A site built from both helices and loops poses a mixed chemical problem. On this ArsR family transcriptional regulator from Halobacteria, aromatic rings lay among charged side chains and exposed backbone, so a binder had to bury nonpolar surface while supplying partners for the polar groups it covered.

Target sequence: MAGPHTSRLTETFDLLSHPYRRYVLYYLTRESEAVGIDTLAAVIANWDGDGTKTPPGSGRRDVETALRHTHLPKLADAGIVLFGTNADAIEFRATDRFDRILEETARLDGYMQTAPSE

Starting nanobody sequence: QVQLQESGGGLVQPGGSLRLSCAASGFTFSIYEMYWVRQAPEKGLEWVSTISALRGRTYYKDSVKGRFTVSRDNAKNTLYLQMNSLKPEDAAQYYCAKNKKPFGPGTLESLSRGQGTQVTVSS

In silico complex, binder last:
Amino acid sequence: MAGPHTSRLTETFDLLSHPYRRYVLYYLTRESEAVGIDTLAAVIANWDGDGTKTPPGSGRRDVETALRHTHLPKLADAGIVLFGTNADAIEFRATDRFDRILEETARLDGYMQTAPSE
Amino acid sequence: QVQLQESGGGLVQPGGSLRLSCAASGFTFSIYEMYWVRQAPEKGLEWVSTISALRGRTYYKDSVKGRFTVSRDNAKNTLYLQMNSLKPEDAAQYYCAKNKKPFGPGTLESLSRGQGTQVTVSS
Repeated sequence: MAGPHTSRLTETFDLLSHPYRRYVLYYLTRESEAVGIDTLAAVIANWDGDGTKTPPGSGRRDVETALRHTHLPKLADAGIVLFGTNADAIEFRATDRFDRILEETARLDGYMQTAPSE
Repeated sequence: QVQLQESGGGLVQPGGSLRLSCAASGFTFSIYEMYWVRQAPEKGLEWVSTISALRGRTYYKDSVKGRFTVSRDNAKNTLYLQMNSLKPEDAAQYYCAKNKKPFGPGTLESLSRGQGTQVTVSS
């Protein structure tokens, strides 16, 4: 049995421990509308390669499977994302506390910039 | 192979308007954030504007806010920059650009960009 404060912090760090979940959240906060799972999978498939090309078809399908069956359900169970009226559309639903932690995580990951640096 | 082709530059008077276009190919345009950057004679590259992949957010250098509008048409793989109320300090070669990653950290030096299109503002 976890104490109240420990369980909330542990849940938050667990949610942000996987790069796919972090990148999904970073992408969703940059868009004003719901984003399709296929779009999120394409973003991550082009991301995870760090500039090294992964075959688009197989890599994207593996990412989509992970998002659909593991990562998005985990974020939704925590109330961080919501499936829209179109079940494949994903919306960001952060709380005040989670938003601050996500922002600091993005800063540490280097994802706060809105423009290329000099 | 990534290809970016800018067009729409020209000569205008102060206060005039231009609309730049950028045709993109060789990558999945619709998932990438896109940038406009510019370079005046004898100066370095300067960021002008960013637009998110699904047009959810736009960002502008302070000096062009309210005058420039970035937009995109993902069905046509085209990026646009509407420039209104042009000033002499806006004169530059304008480039459409993208990072290797769909969004996130990058430098002006690391961007892929086209050959640019010249904007000249003179009375």

Every structure here was predicted, and every binding outcome was inferred from those structures without any measurement. Residues are numbered sequentially along each chain, not by an antibody scheme. Each candidate was compared with the baseline, the best design up to that point.

The first candidate carried S30N in CDR1 and K101R in CDR3, and predicted affinity rose. Binder position 30 made no lasting contact in either form. Lys101 had rested against target Trp47, whereas arginine also lay against target Tyr111 and hydrogen bonded to it. Its flat guanidinium group suits aromatic neighbours, which may explain the gain, although neither swap was tested alone. Both entered the baseline.

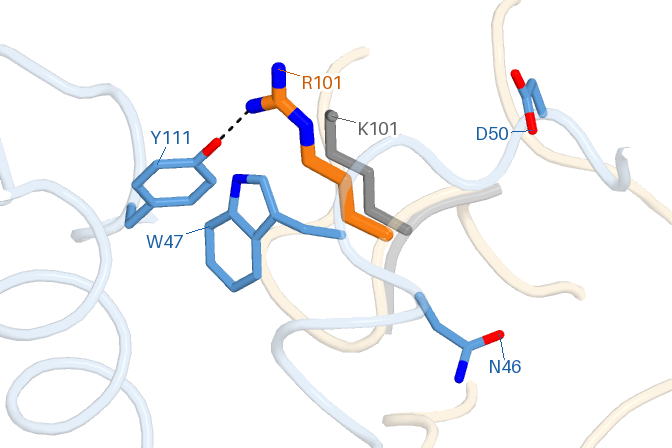
K101R beside target Trp47 and Tyr111, with the old side chain gray, the new one orange and target residues blue. Each close-up shows one of several predicted models, with close polar atoms joined by dashes; the discussion ignores those that don't recur across predictions.

With E33Y and R101I, predicted affinity fell sharply. Binder Glu33 had formed a salt bridge with target Arg30, and Arg101 a hydrogen bond with target Tyr111. Tyrosine lacks the charge for the first, and isoleucine the donor for the second. These were plausible costs, but the model could not place this candidate reliably.

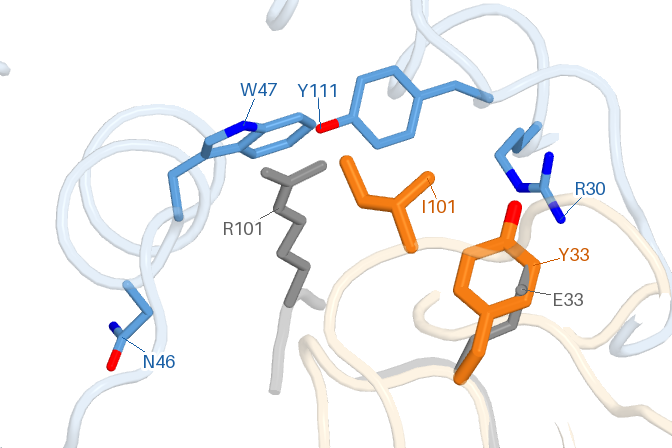
R101I and E33Y laid onto the earlier pose, near target Arg30, Trp47 and Tyr111.

The pair I31Q and T107L made binding far less likely, by the model. In CDR1, Ile31 had covered target Ala42, Val43 and Asn46, while Thr107 in CDR3 only grazed the target's tail. A polar amide may have suited that partly nonpolar helical patch poorly, though no dependable complex emerged to check this.

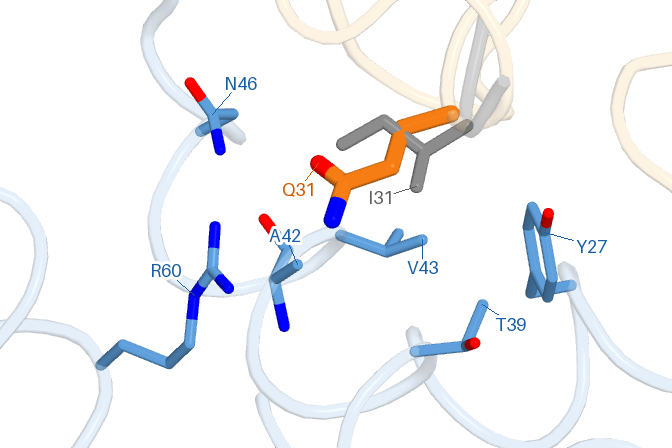
I31Q overlaid on the earlier pose, with target Ala42, Val43 and Asn46.

Combining L54D in CDR2 with F103L in CDR3 lowered predicted affinity steeply. Leu54 had lain against target Glu31 and Val35, and Phe103 among target Tyr26, Tyr27, Arg30, Trp47 and Tyr111. Aspartate would bring a negative charge close to Glu31, so repulsion was a reasonable suspect, but the new arrangement was uncertain.

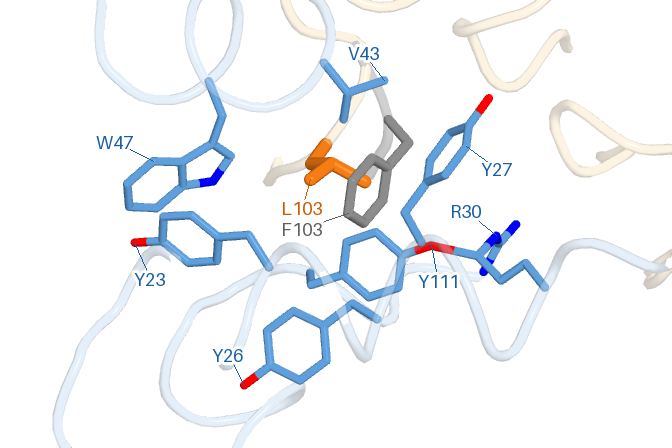
F103L among target Tyr26, Tyr27, Arg30, Trp47 and Tyr111.

Three adjacent CDR3 swaps, R101F, P102M and F103D, gave a large fall in predicted affinity. The original residues had together covered the target's aromatic cluster and nearby Val43 and Asn46. No trustworthy structure resulted. Burying a carboxylate, giving up proline's rigidity and losing the hydrogen bond to target Tyr111 could each have contributed.

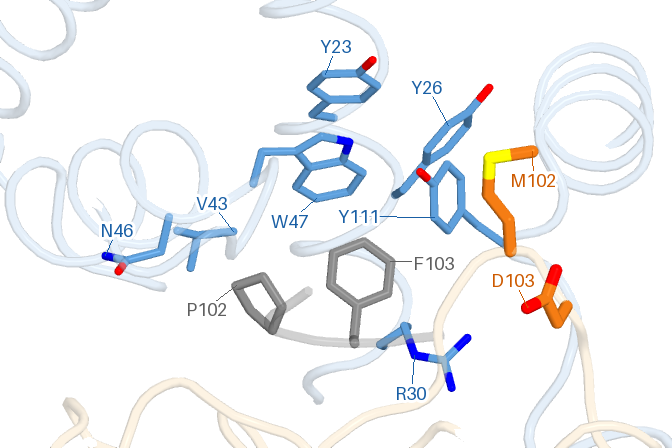
P102M and F103D set on the earlier pose, near target Tyr26, Val43 and Trp47.

A candidate bearing A53R, G56L and T107H was much less likely to bind, by the model. The backbone of Ala53 had hydrogen bonded to target Glu31, while Gly56 and Thr107 made only glancing contact. Bulkier residues may have crowded CDR2 against the target, but the placement was too doubtful to tell.

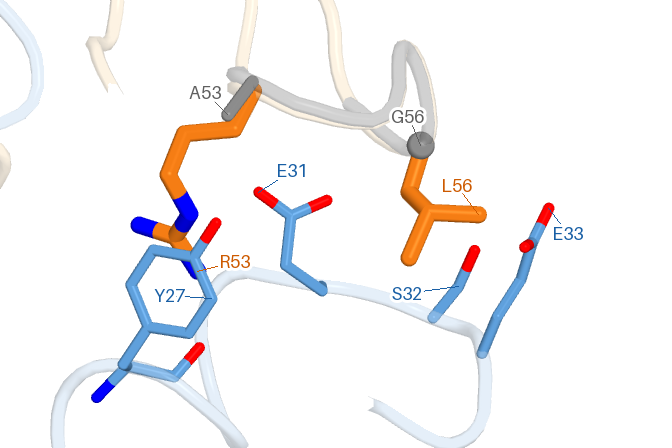
A53R and G56L superimposed on the earlier pose, by target Tyr27, Glu31 and Ser32.

For T50I, R101Q and G106A together, predicted affinity dropped far below the baseline. Thr50 had hydrogen bonded to the backbone of target Thr114, Arg101 to target Tyr111, and the Gly106 backbone to target Gln113 and Ser117. Removing a hydroxyl and restricting a glycine might both have loosened the hold on the tail, although the new contacts could not be established.

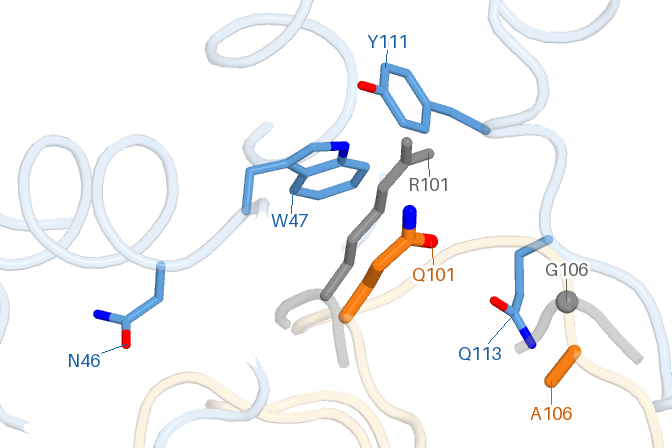
R101Q and G106A with target Trp47, Tyr111 and Gln113.

The single swap F103I raised predicted affinity. Isoleucine kept the contacts with target Tyr26, Tyr27, Arg30 and Tyr111, and in this structure lost the one with target Trp47. The contacts alone did not explain the gain; perhaps a compact, branched hydrocarbon fitted more comfortably than a ring. This candidate became the baseline.

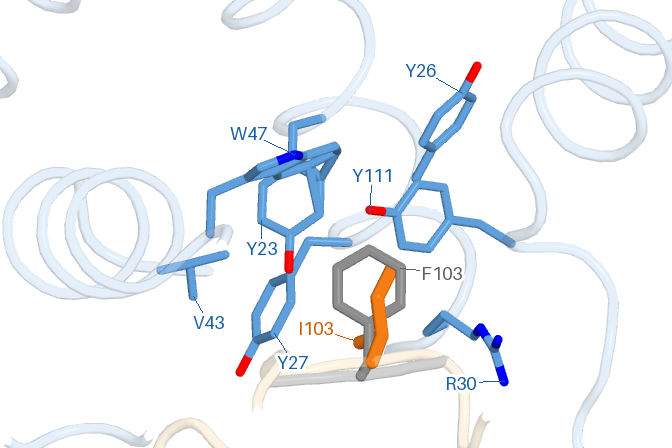
F103I surrounded by target Tyr26, Tyr27, Arg30, Trp47 and Tyr111.

Next came R55Y, K100S and R101N, which made binding more likely, by the model. In CDR2, Arg55 had only brushed target Glu31. Tyr55 lay against target Glu31 and Glu33, bonding through its backbone to the former and through its hydroxyl to the backbone of target Ala34. Asn101 retained the hydrogen bond to target Tyr111, touched target Trp47 and bonded to the backbone of target Asp48, while position 100 stayed peripheral. Neutral polar groups seemed well suited to these exposed loop backbones, and all three swaps were carried forward.

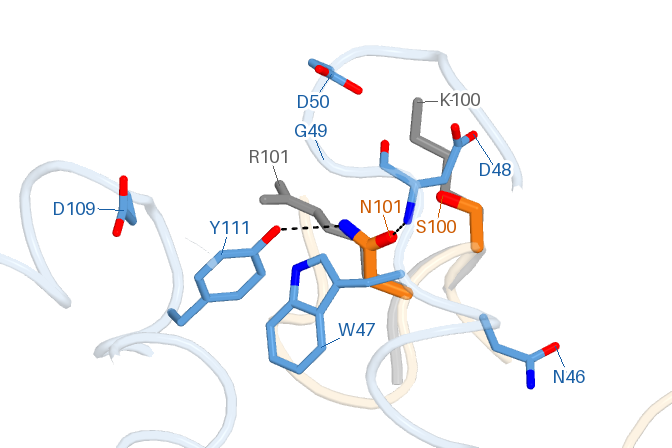
R101N and K100S near target Asn46, Trp47, Asp48 and Tyr111.

When Y55R was made alone, predicted affinity fell heavily. Arginine again scarcely reached target Glu31, the tyrosine's hydrogen bonds vanished, and neighbouring Leu54 lost contact with target Tyr27 and Thr39. This comparison isolated the value of Tyr55. Even beside two glutamates, a fitting ring and hydroxyl apparently mattered more than an opposite charge.

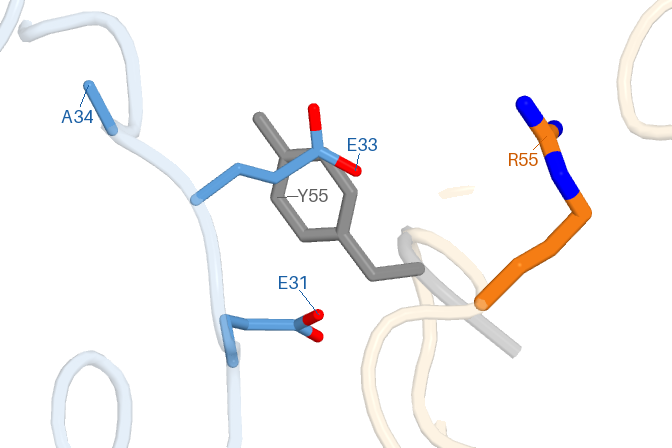
Y55R next to target Glu31, Glu33 and Ala34.

The swaps S52L and G104L lowered predicted affinity. Ser52 had hydrogen bonded to target Glu31; leucine merely pressed against it and target Arg30, and the backbone bonds from binder Ala53 and Leu54 to Glu31 also disappeared. In CDR3, Leu104 settled against target Tyr111, which glycine had hardly touched. The added packing probably could not repay the cost of depriving a carboxylate of its donors.

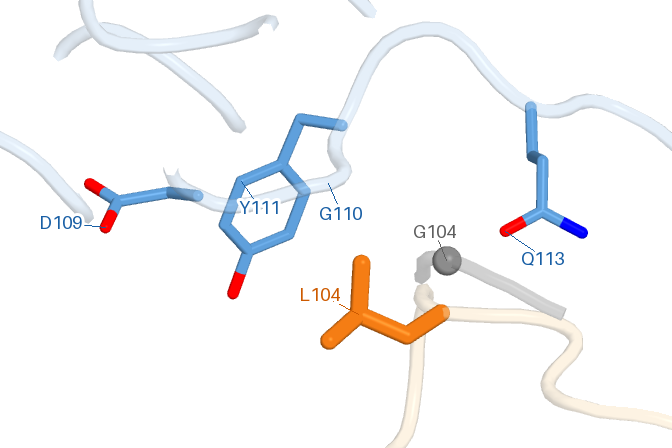
G104L alongside target Gly110, Tyr111 and Gln113.

With L54Y, G104L and T107Y, the model judged binding far less likely. Leu54 had fitted among target Tyr27, Glu31, Val35 and Thr39, while the other two positions made little contact. All three swaps added bulk, so crowding was possible, but there was no credible complex in which to locate it.

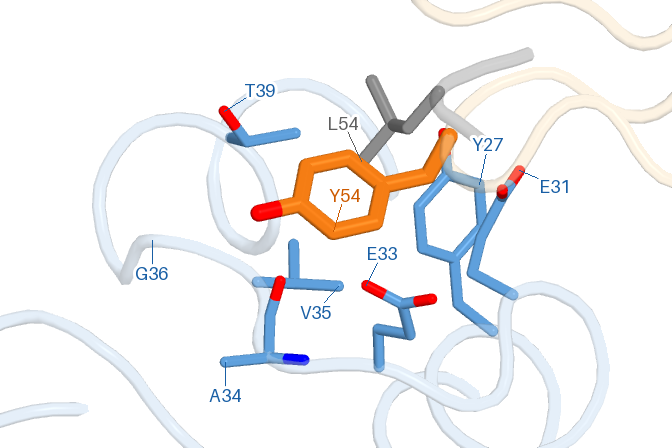
L54Y placed on the earlier pose, among target Tyr27, Glu31, Val35 and Thr39.

The combination Y55F, G104Y and G106A sent predicted affinity sharply down. Phenylalanine lacked the hydroxyl that had reached target Ala34, and the other swaps replaced flexible CDR3 glycines facing the target's tail. The binding geometry remained unresolved, so these possible causes could not be separated.

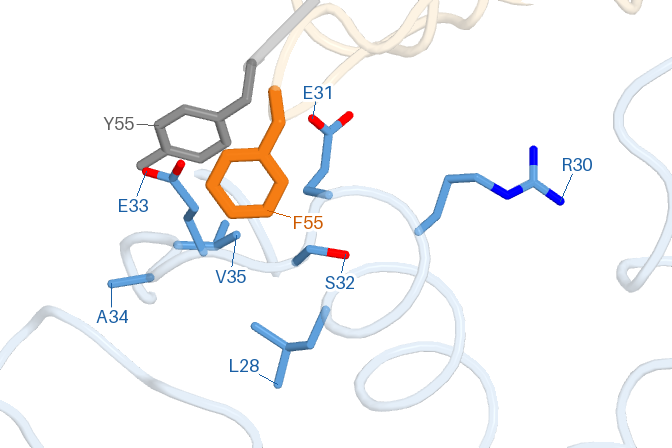
Y55F mapped onto the earlier pose, beside target Glu31, Glu33 and Ala34.

A candidate with S52T, N101Y and L108P showed a large loss of predicted affinity. Thr52 missed the hydrogen bond to target Glu31 despite having a hydroxyl. Tyr101 still touched target Trp47 but no longer bonded to target Asp48 or Tyr111. At position 108, the backbone bond to target Ser117 was gone, consistent with proline's lack of an amide hydrogen. Polar contacts thus suffered in three regions, and no single swap could be blamed.

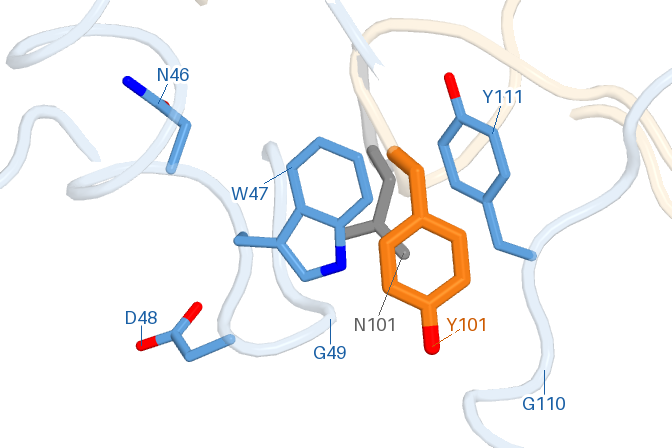
N101Y with target Trp47, Asp48 and Tyr111.

On its own, P105R made binding less likely, by the model. In CDR3, Pro105 had lain along the target's tail from Gln113 to Pro116. Arginine instead hydrogen bonded to target Tyr111 and the backbone of target Asp109, while binder Asn101 lost its own bond to Tyr111. New contacts here and elsewhere apparently did not make up for those displaced.

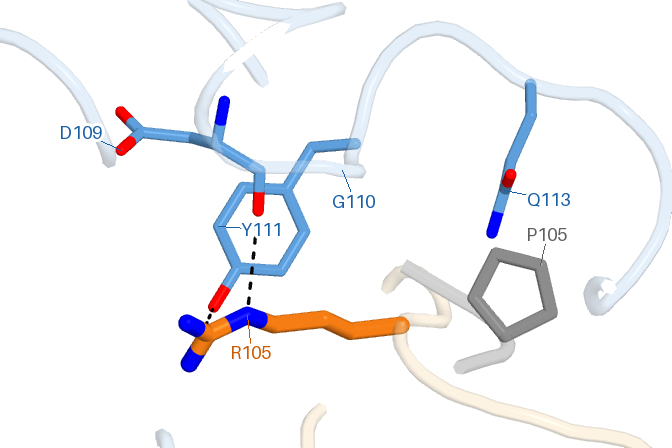
P105R near target Asp109, Tyr111 and Gln113, with the old binder laid onto the new pose.

The best design overall was therefore the ninth candidate, whose predicted affinity stood far above that of the start and whose interface was modelled with confidence. It differed from the start by S30N, R55Y, K100S, K101N and F103I.

Final nanobody sequence: QVQLQESGGGLVQPGGSLRLSCAASGFTFNIYEMYWVRQAPEKGLEWVSTISALYGRTYYKDSVKGRFTVSRDNAKNTLYLQMNSLKPEDAAQYYCAKNSNPIGPGTLESLSRGQGTQVTVSS

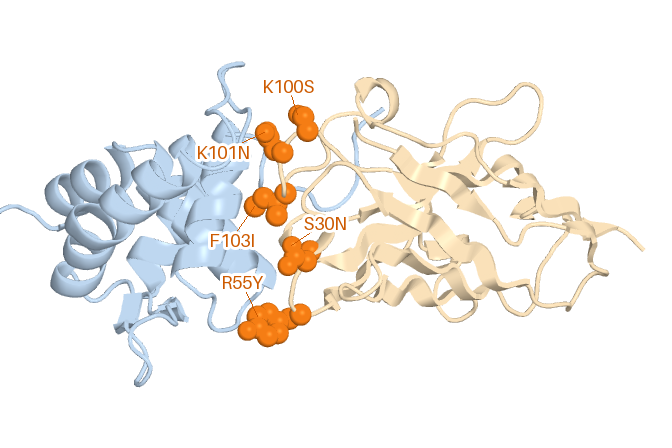
The whole final complex, with the target pale blue, the binder pale orange and side chains that differ from the start as orange spheres.

For this target, the predictions favored a CDR2 that surrounded target Glu31 with hydrogen bond donors, using a small serine at 52 and the loop's backbone, with leucine at 54 and tyrosine at 55 for packing. In CDR3 they favored a neutral amide at 101, a branched hydrophobic residue at 103 within the target's aromatic cluster, and Pro105, Gly106 and Leu108 along its tail. Binder Ile31 covered a helical patch, binder Glu33 paired with target Arg30, and binder Thr50 bonded to the tail's backbone. Single swaps supported the choices at 55, 103 and 105 most directly; the rest relied on contacts and combined swaps. The predictions disfavored arginine at 55 or 105 and, more tentatively, acids at 54 or 103, extra bulk at 52 or the loop glycines, and proline where the backbone had to donate a hydrogen bond.